The target was a DUF6968 domain-containing protein from Oxalobacteraceae, or possibly one domain of it.

Target sequence: MKIENPTIIATEEIIWLREDGDEILIQANVGKPYEQVGAWACPAALIGVDGRYPDIVGGSSMQALHLAIRLIRQRLEHLIDAGEVLLYRNDRNCRWDLDSLNTSFGLG

Starting nanobody, numbered sequentially along the chain: EVQLVESGGGLVQPGGSLRLSCTTSTSLSNVIIIGWYRQAPGKQRELVASIYYGGRKYYADSMKGRFTISRDNARNTVFLEMNNLTTEDTAVYYCNADVLEAFRGPIDYWGQGTQVTVSS

This is the structural model for those sequences.
Amino acid sequence: MKIENPTIIATEEIIWLREDGDEILIQANVGKPYEQVGAWACPAALIGVDGRYPDIVGGSSMQALHLAIRLIRQRLEHLIDAGEVLLYRNDRNCRWDLDSLNTSFGLG
Amino acid sequence: EVQLVESGGGLVQPGGSLRLSCTTSTSLSNVIIIGWYRQAPGKQRELVASIYYGGRKYYADSMKGRFTISRDNARNTVFLEMNNLTTEDTAVYYCNADVLEAFRGPIDYWGQGTQVTVSS
């Protein structure tokens, strides 16, 4: 399920430098968790890579949020492990690595 | 709970082709990333190709141009077309997927593997 017009509560912007020299702006977005019958769901997206995911279902708003952030972190880690170059938007001389992922998104 | 079933392996001569299939027990709309790894005797398991949730594809450098990954969402199946095979492609090929599950997030699953043997 994907709630229409989610309220985005957090965003990380990342520059994906492609092998051909093109730059893709990645937007890692987390939306406000919302209640479903017997559950909570959290919008999540990795725009520029996977797009918008199905809303992430958890047993509480806290769990749904945590699982959404964990999914985003995992996908960014997959890119880094595959050798992709991810740069800070504010400093193109700085690369994202596993340490910066842990700092910004938590341990995987 | 999620099952990945590979098929299509077998014996083929050098220069030949095979198509592997991986059928999932869940909708591919729940699959965050799915692809193929292989492991030759005495070697580490290595990524061959994968498809991301949004449809982007990845190929390891050594498979570039010879292998094609594709998916059929209606049949919950991912394919690996392998062309111009050499003896170095002899390995067990495994399907691997990260599946989004309610209350758990992404969970990693592996198939049992299918043998590909390239021999004259």
């Amino acid at each position: 399920m994907k709630i229409e017009n989610p309220t985005i509560i957090a965003t990380e912007e990342i520059i994906w430098l492609r092998e051909d020299g093109d730059e893709i702006l990645i937007q890692a977005n987390v939306g406000k968790p919302y209640e479903q019958v017997g559950a909570w769901a959290c919008p999540a997206a990795l725009i520029g890579v996977d797009g918008r995911y199905p809303d992430i279902v958890g047993g509480s708003s806290m769990q749904a949020l945590h699982l959404a952030i964990r999914l985003i972190r995992q996908r960014l880690e997959h890119l880094i492990d595959a050798g992709e170059v991810l740069l800070y938007r504010n400093d193109r001389n700085c690369r994202w690595d596993l340490d910066s992922l842990n700092t910004s998104f938590g341990l995987g | 709970e999620v099952q990945l079933v590979e098929s299509g392996g077998g014996l083929v001569q050098p220069g030949g082709s095979l198509r592997l299939s991986c059928t999932t027990s869940t909708s591919l709309s729940n699959v965050i990333i799915i692809g193929w790894y292989r492991q030759a005797p005495g070697k580490q398991r290595e990524l061959v190709a994968s498809i991301y949730y949004g449809g982007r594809k990845y190929y390891a450098d050594s498979m570039k141009g010879r292998f094609t990954i594709s998916r059929d969402n209606a049949r919950n199946t991912v394919f690996l077309e392998m062309n111009n095979l050499t003896t170095e492609d002899t390995a067990v090929y495994y399907c691997n997927a990260d599946v989004l599950e309610a209350f758990r997030g992404p969970i990693d699953y592996w198939g049992q593997g299918t043998q590909v043997t390239v021999s004259s």

All structures and effects on binding described here were computed from models of the complex, and none was measured.

The first design, I32V+Y52L, was predicted to improve binding. In CDR1, the smaller Val32 kept isoleucine's contacts with the target's Tyr53, Leu71 and Arg75. In CDR2, Tyr52 had rested against target Val49, Arg75 and Leu79, whereas Leu52 only grazed Val49, Asp50 and His78. Meanwhile, binder Ile33 reached target His78, and the backbone of binder Tyr53 and Gly54 formed hydrogen bonds to target Asp50. Shedding bulk may have let the loops settle closer, although neither mutation could be credited alone. Both were carried forward.

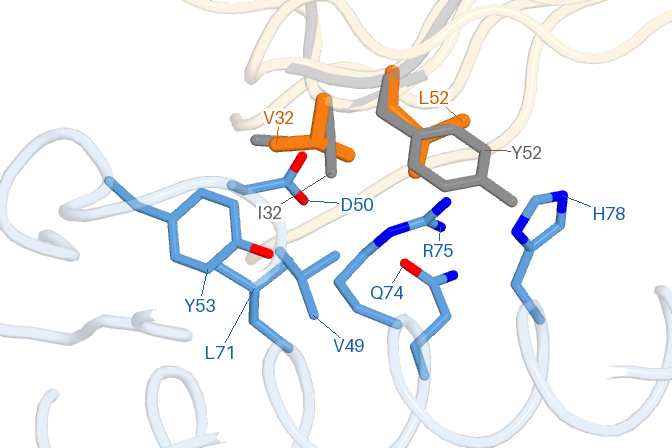
I32V+Y52L near target Val49, Asp50, Tyr53, Leu71, Arg75 and His78, with old side chains in gray, new ones in orange and target residues in blue. Throughout, dashed lines are the polar contacts of just the one model drawn; the text goes by what most predictions agree on, which may be fewer bonds.

Adding I33V+R56F made the nanobody far less likely to bind, by the model. Ile33 in CDR1 had lain against target Arg75 and His78, and Arg56 in CDR2 against Trp16, despite the like charge of nearby Arg18. The variant could not be placed reliably on the target, and the contribution of each mutation was unclear.

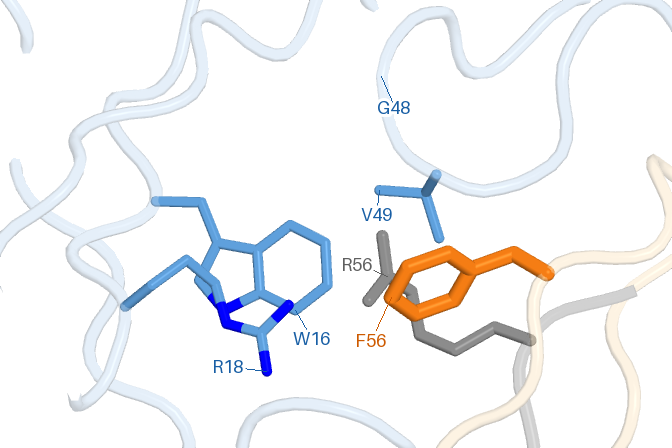
R56F beside target Trp16, Arg18, Gly48 and Val49.

V32Y+A102W was expected to hurt greatly. Val32 had fitted among the target's Tyr53, Leu71 and Arg75, while Ala102 in CDR3 had touched its Val57. With large aromatic rings replacing both small side chains, no dependable complex emerged, possibly because one or both sites lacked room.

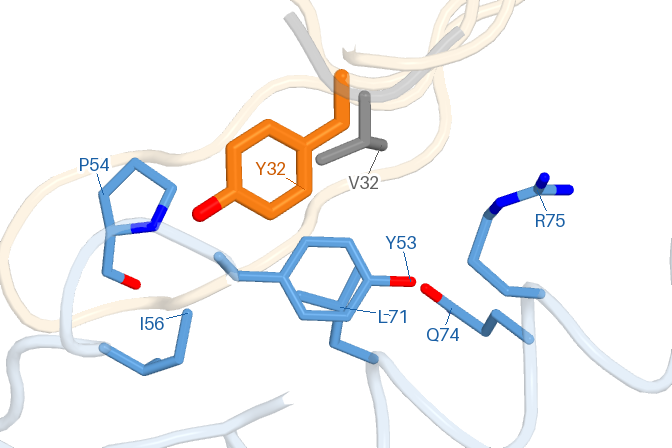
V32Y among target Tyr53, Pro54, Ile56, Leu71, Gln74 and Arg75.

G105I, in CDR3, was predicted to be strongly deleterious. Gly105 had only brushed Leu67 and Arg70 on a target helix, yet the isoleucine variant had no well-defined binding position. A branched side chain may have crowded the helix or prevented a backbone conformation accessible to glycine.

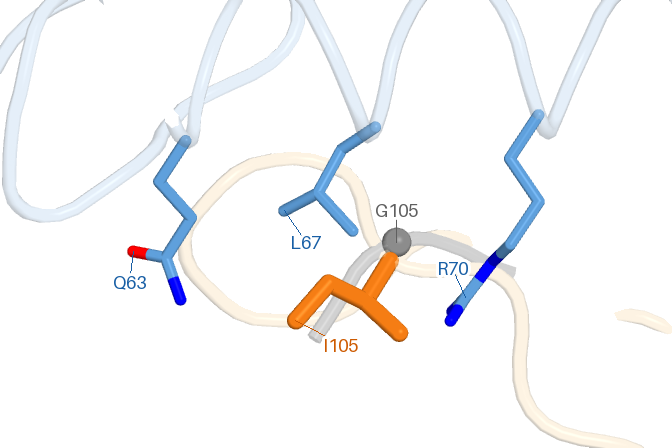
G105I near target Gln63, Leu67 and Arg70, with the variant laid onto the earlier design's pose.

At the same position, G105W was predicted to impair binding severely. Tryptophan offered a broad ring in place of glycine's light touch on target Leu67 and Arg70, but again the model found no convincing arrangement. The two substitutions together suggested that the loop needed glycine's small size or flexibility here.

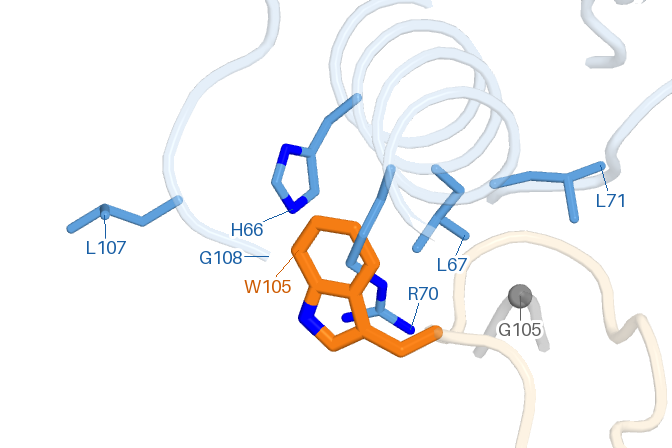
G105W near target His66, Leu67, Arg70 and Leu71, with the variant laid onto the earlier design's pose.

The CDR3 mutation F103Y was predicted to be neutral. Like phenylalanine, tyrosine lay across target Ala39, Val57, Gly58 and Gly59 and kept the backbone-to-backbone hydrogen bond with Val57. An added hydrogen bond from its backbone to target Gln63 brought no evident gain. Either ring appeared to suit this patch of small residues, and Phe103 was retained.

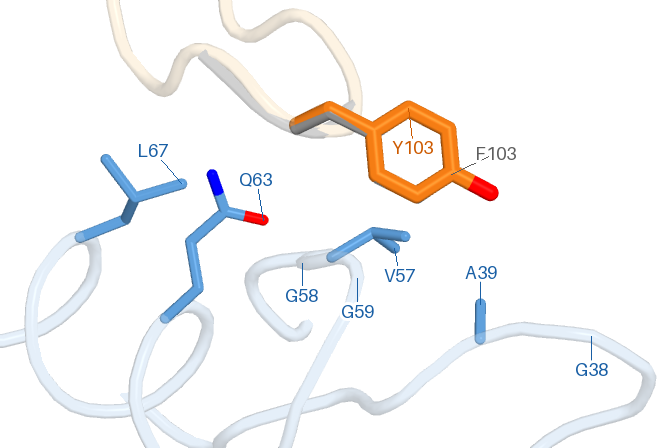
F103Y against target Ala39, Val57, Gly58, Gly59 and Gln63.

With F103G+P106V, the design was much less likely to bind, by the model. Glycine removed the ring that had covered target Ala39 and Val57 through Gly59, and valine replaced a CDR3 proline that had leaned on target Leu71 and Gln74. The predicted placement became unreliable. Loss of the ring was a plausible cause, but it could not be separated from the change at 106.

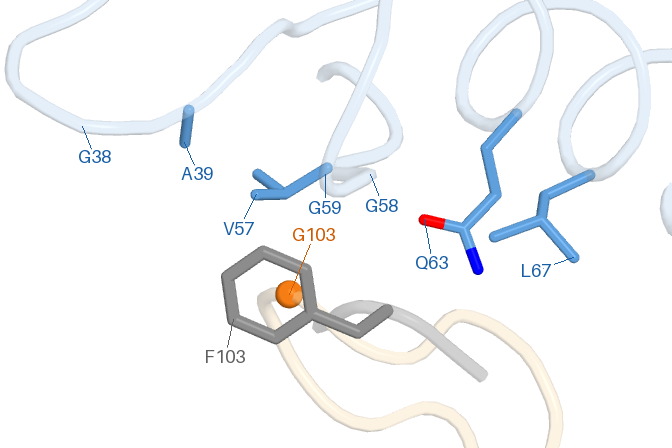
F103G opposite target Ala39, Val57, Gly58 and Gly59.

A102I was predicted to be harmful. Isoleucine contacted target Val57, just as alanine had, so the extra hydrophobic bulk found no new partner. The contacts did not explain the decline, and Ala102 stayed.

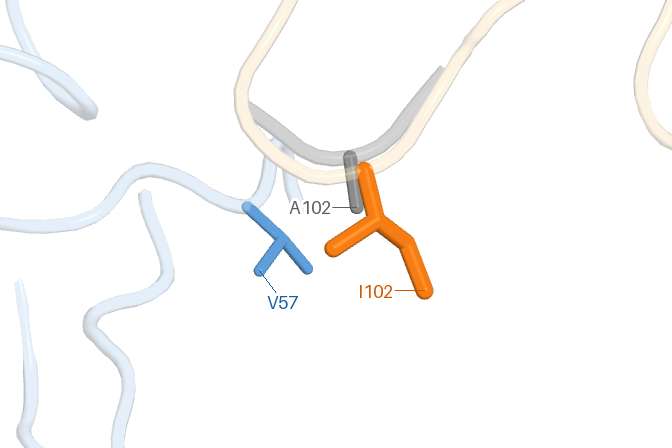
A102I next to target Val57.

In CDR2, G54Q was expected to hurt substantially. The backbone of Gly54 had been hydrogen-bonded to target Asp50, whereas Gln54 bonded to the backbone of target Arg52. The binder also lost the bond from its Tyr53 backbone to Asp50, the contact of Ile33 with target His78, and the salt bridge from Asp98 to target Arg75. These scattered losses suggested that glutamine had reshaped the turn and shifted the binder.

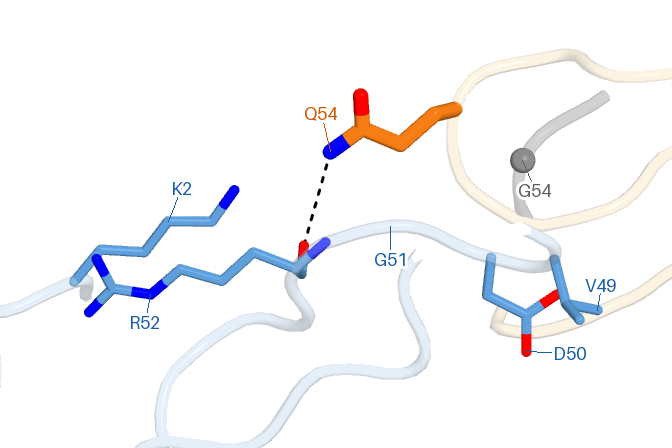
G54Q near target Val49, Asp50, Gly51 and Arg52.

S29D+P106A was predicted to be beneficial. Ser29 in CDR1 had skimmed target Pro54, while Asp29 made no consistent contact. Ala106 gave up proline's packing against target Leu71 and Gln74 but formed a backbone hydrogen bond to Gln74. The binder's Tyr53 gained contact with target Arg52 and lost its bond to Asp50, while Val32 and Ile33 lost touch with target Tyr53 and His78, respectively. Removing the proline ring may have relaxed CDR3, but these mixed changes did not establish which mutation mattered. Both entered the best design so far.

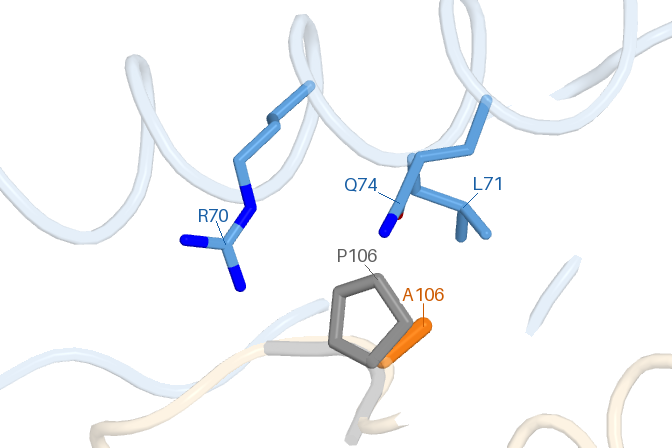
P106A beside target Arg70, Leu71 and Gln74.

On this background, D29F+F103Y was predicted to impair binding. Phe29 made only glancing contact with target Pro54, and Tyr103 again kept the ring's contacts and added a backbone bond to target Gln63. Binder Val32 regained target Tyr53, but Tyr58 left target Ala82, and framework Lys64 lost its salt bridge to target Glu19. Since F103Y had earlier been neutral alone, the likelier cause was Phe29, a hydrophobic ring with little to bury against.

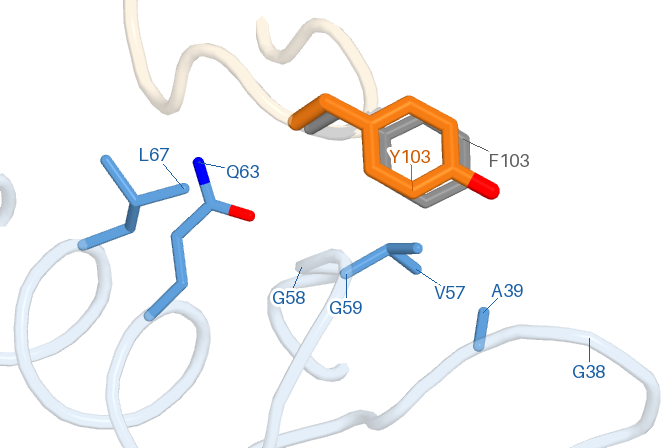
F103Y with target Ala39, Val57, Gly58, Gly59 and Gln63.

The pair V32L+R56N was predicted to be harmless, though no improvement. Leu32 added target Tyr53 to valine's contacts with Leu71 and Arg75. Asn56 lost arginine's hydrogen bond to the backbone of target Gly48 and only lightly touched Trp16 and Val49. Elsewhere, the binder's Gly54 bond to Asp50 and Asp98 salt bridge to Arg75 returned, while its Tyr53 left target Arg52 and Ile33 traded target Arg75 for His78. Gains and losses may have cancelled, and neither mutation was kept.

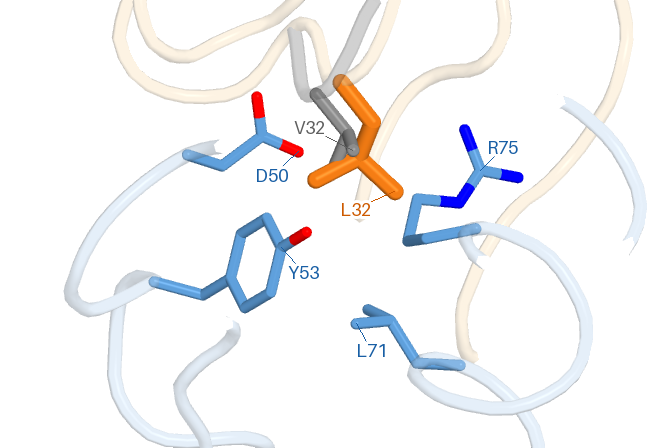
V32L among target Asp50, Tyr53, Leu71 and Arg75.

I33V alone was expected neither to help nor to hurt. Valine lay against target Arg75 as isoleucine had, suggesting that the extra carbon was dispensable. Ile33 remained in place.

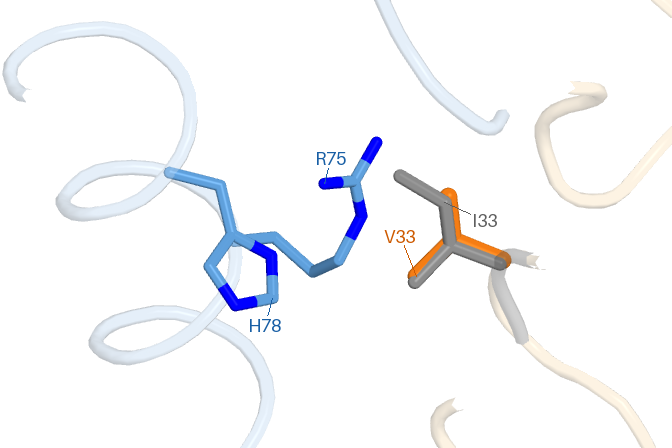
I33V facing target Arg75 and His78.

R56F on its own was predicted to be highly deleterious. Arg56 had been hydrogen-bonded to the backbone of target Gly48, but Phe56 lay against Leu67, on another part of the target, implying a different binding orientation. The contact of binder Tyr53 with target Arg52 and the bond from Ala106 to target Gln74 also disappeared. Because asparagine had been tolerated alongside V32L, the difficulty was probably the bulky nonpolar ring more than the lost charge. R56F could thus also have accounted for the earlier result with I33V+R56F.

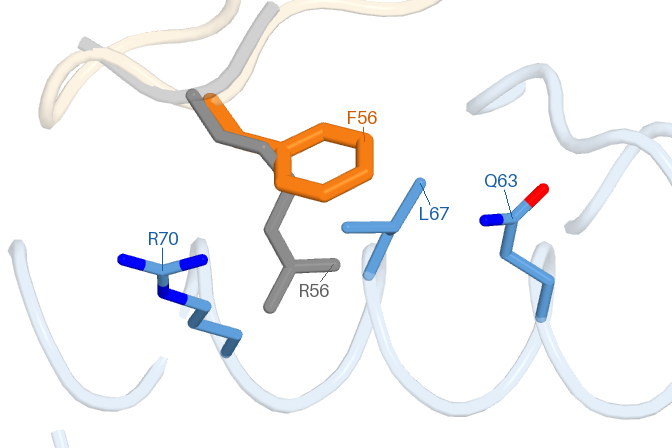
R56F near target Gln63, Leu67 and Arg70, with the old binder laid onto the new pose.

Y58I, in CDR2, was predicted to be helpful. Tyr58 had contacted target Ala82 and Glu84 and formed a hydrogen bond to the latter, whereas Ile58 packed against Trp16. The binder's framework Leu47 now met target His78 and Ala82, and Ile33 regained His78, although binder Tyr53 left target Arg52. The compact hydrophobic side chain apparently suited the tryptophan and let the framework approach the target helix, outweighing the lost hydrogen bond. It was carried forward.

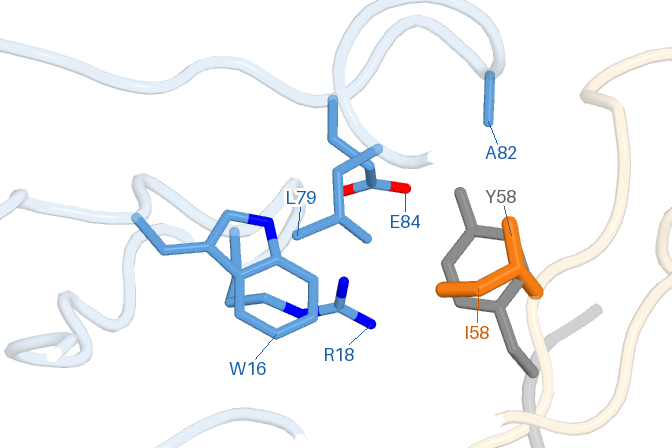
Y58I among target Trp16, Arg18, Leu79, Ala82 and Glu84.

V32Y+A106V left the nanobody less likely to bind, by the model. Tyr32 reached the target's Tyr53 and Pro54 and kept Leu71, but lost valine's contact with Arg75. Val106 rested on target Leu71, without the backbone hydrogen bond that Ala106 had by then been making to Arg70. Binder Ile58 gained target Leu79 and Phe103 bonded to Gln63, but Asp98 and Leu100 lost their packing against target Arg75 and Pro54. The added bulk may have displaced CDR3, although neither mutation was isolated.

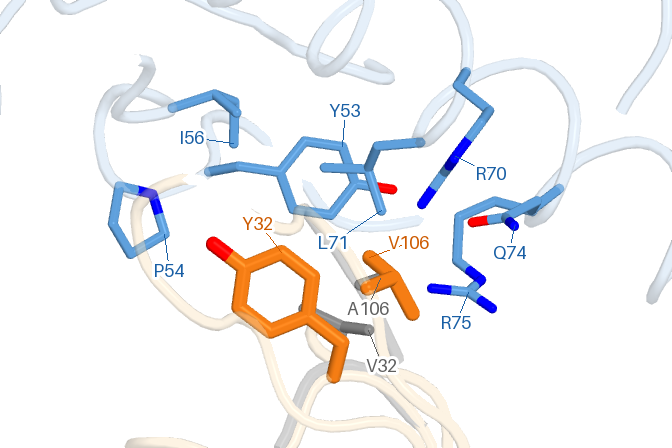
V32Y+A106V near target Tyr53, Pro54, Arg70, Leu71 and Arg75.

The best design overall carried S29D+I32V+Y52L+Y58I+P106A. It was far more likely to bind than the starting nanobody, by the model, and its interface was predicted with confidence.

Final sequence: EVQLVESGGGLVQPGGSLRLSCTTSTSLDNVVIIGWYRQAPGKQRELVASILYGGRKIYADSMKGRFTISRDNARNTVFLEMNNLTTEDTAVYYCNADVLEAFRGAIDYWGQGTQVTVSS

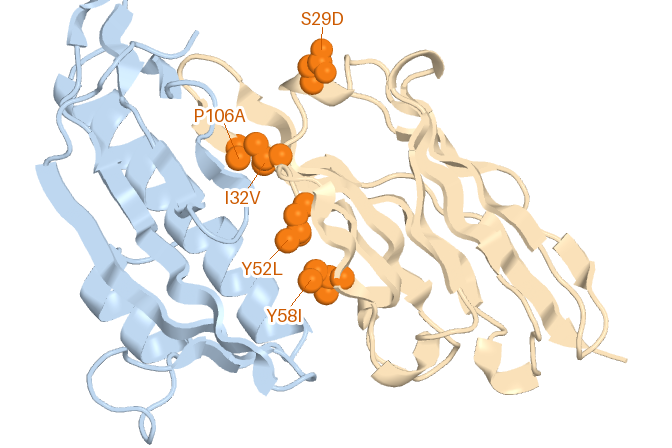
The whole final complex, with the target in pale blue, the binder in pale orange and side chains that differ from the start as orange spheres.

Against this target, the predictions favored compact side chains and close backbone approach. The target helix bearing Leu71, Arg75, His78 and Ala82 was met by aliphatic residues at binder positions 32, 33 and 47, supported by a salt bridge from Asp98 to Arg75 and a hydrogen bond from Ser50 to His78. CDR2 fared best with Gly54, whose backbone joined that of binder Tyr53 in bonding to target Asp50, and with a polar residue at 56 and isoleucine at 58 beside target Trp16. Leucine at 52 and aspartate at 29 were each favored only as part of a pair.

In CDR3, Leu100 covered target Pro54 and Ile56, and either phenylalanine or tyrosine at 103 suited the patch from Val57 to Gly59. Around that ring, the predictions favored small residues: alanine at 102, glycine at 105 and alanine at 106, with the backbone at 104 and 106 bonding to target Arg70. The clearest changes to avoid were glutamine at 54, phenylalanine at 56, isoleucine at 102 and bulky residues at 105. Phenylalanine at 29, tyrosine at 32, tryptophan at 102, glycine at 103 and valine at 106 were also suspect, although each had been tested only alongside another mutation.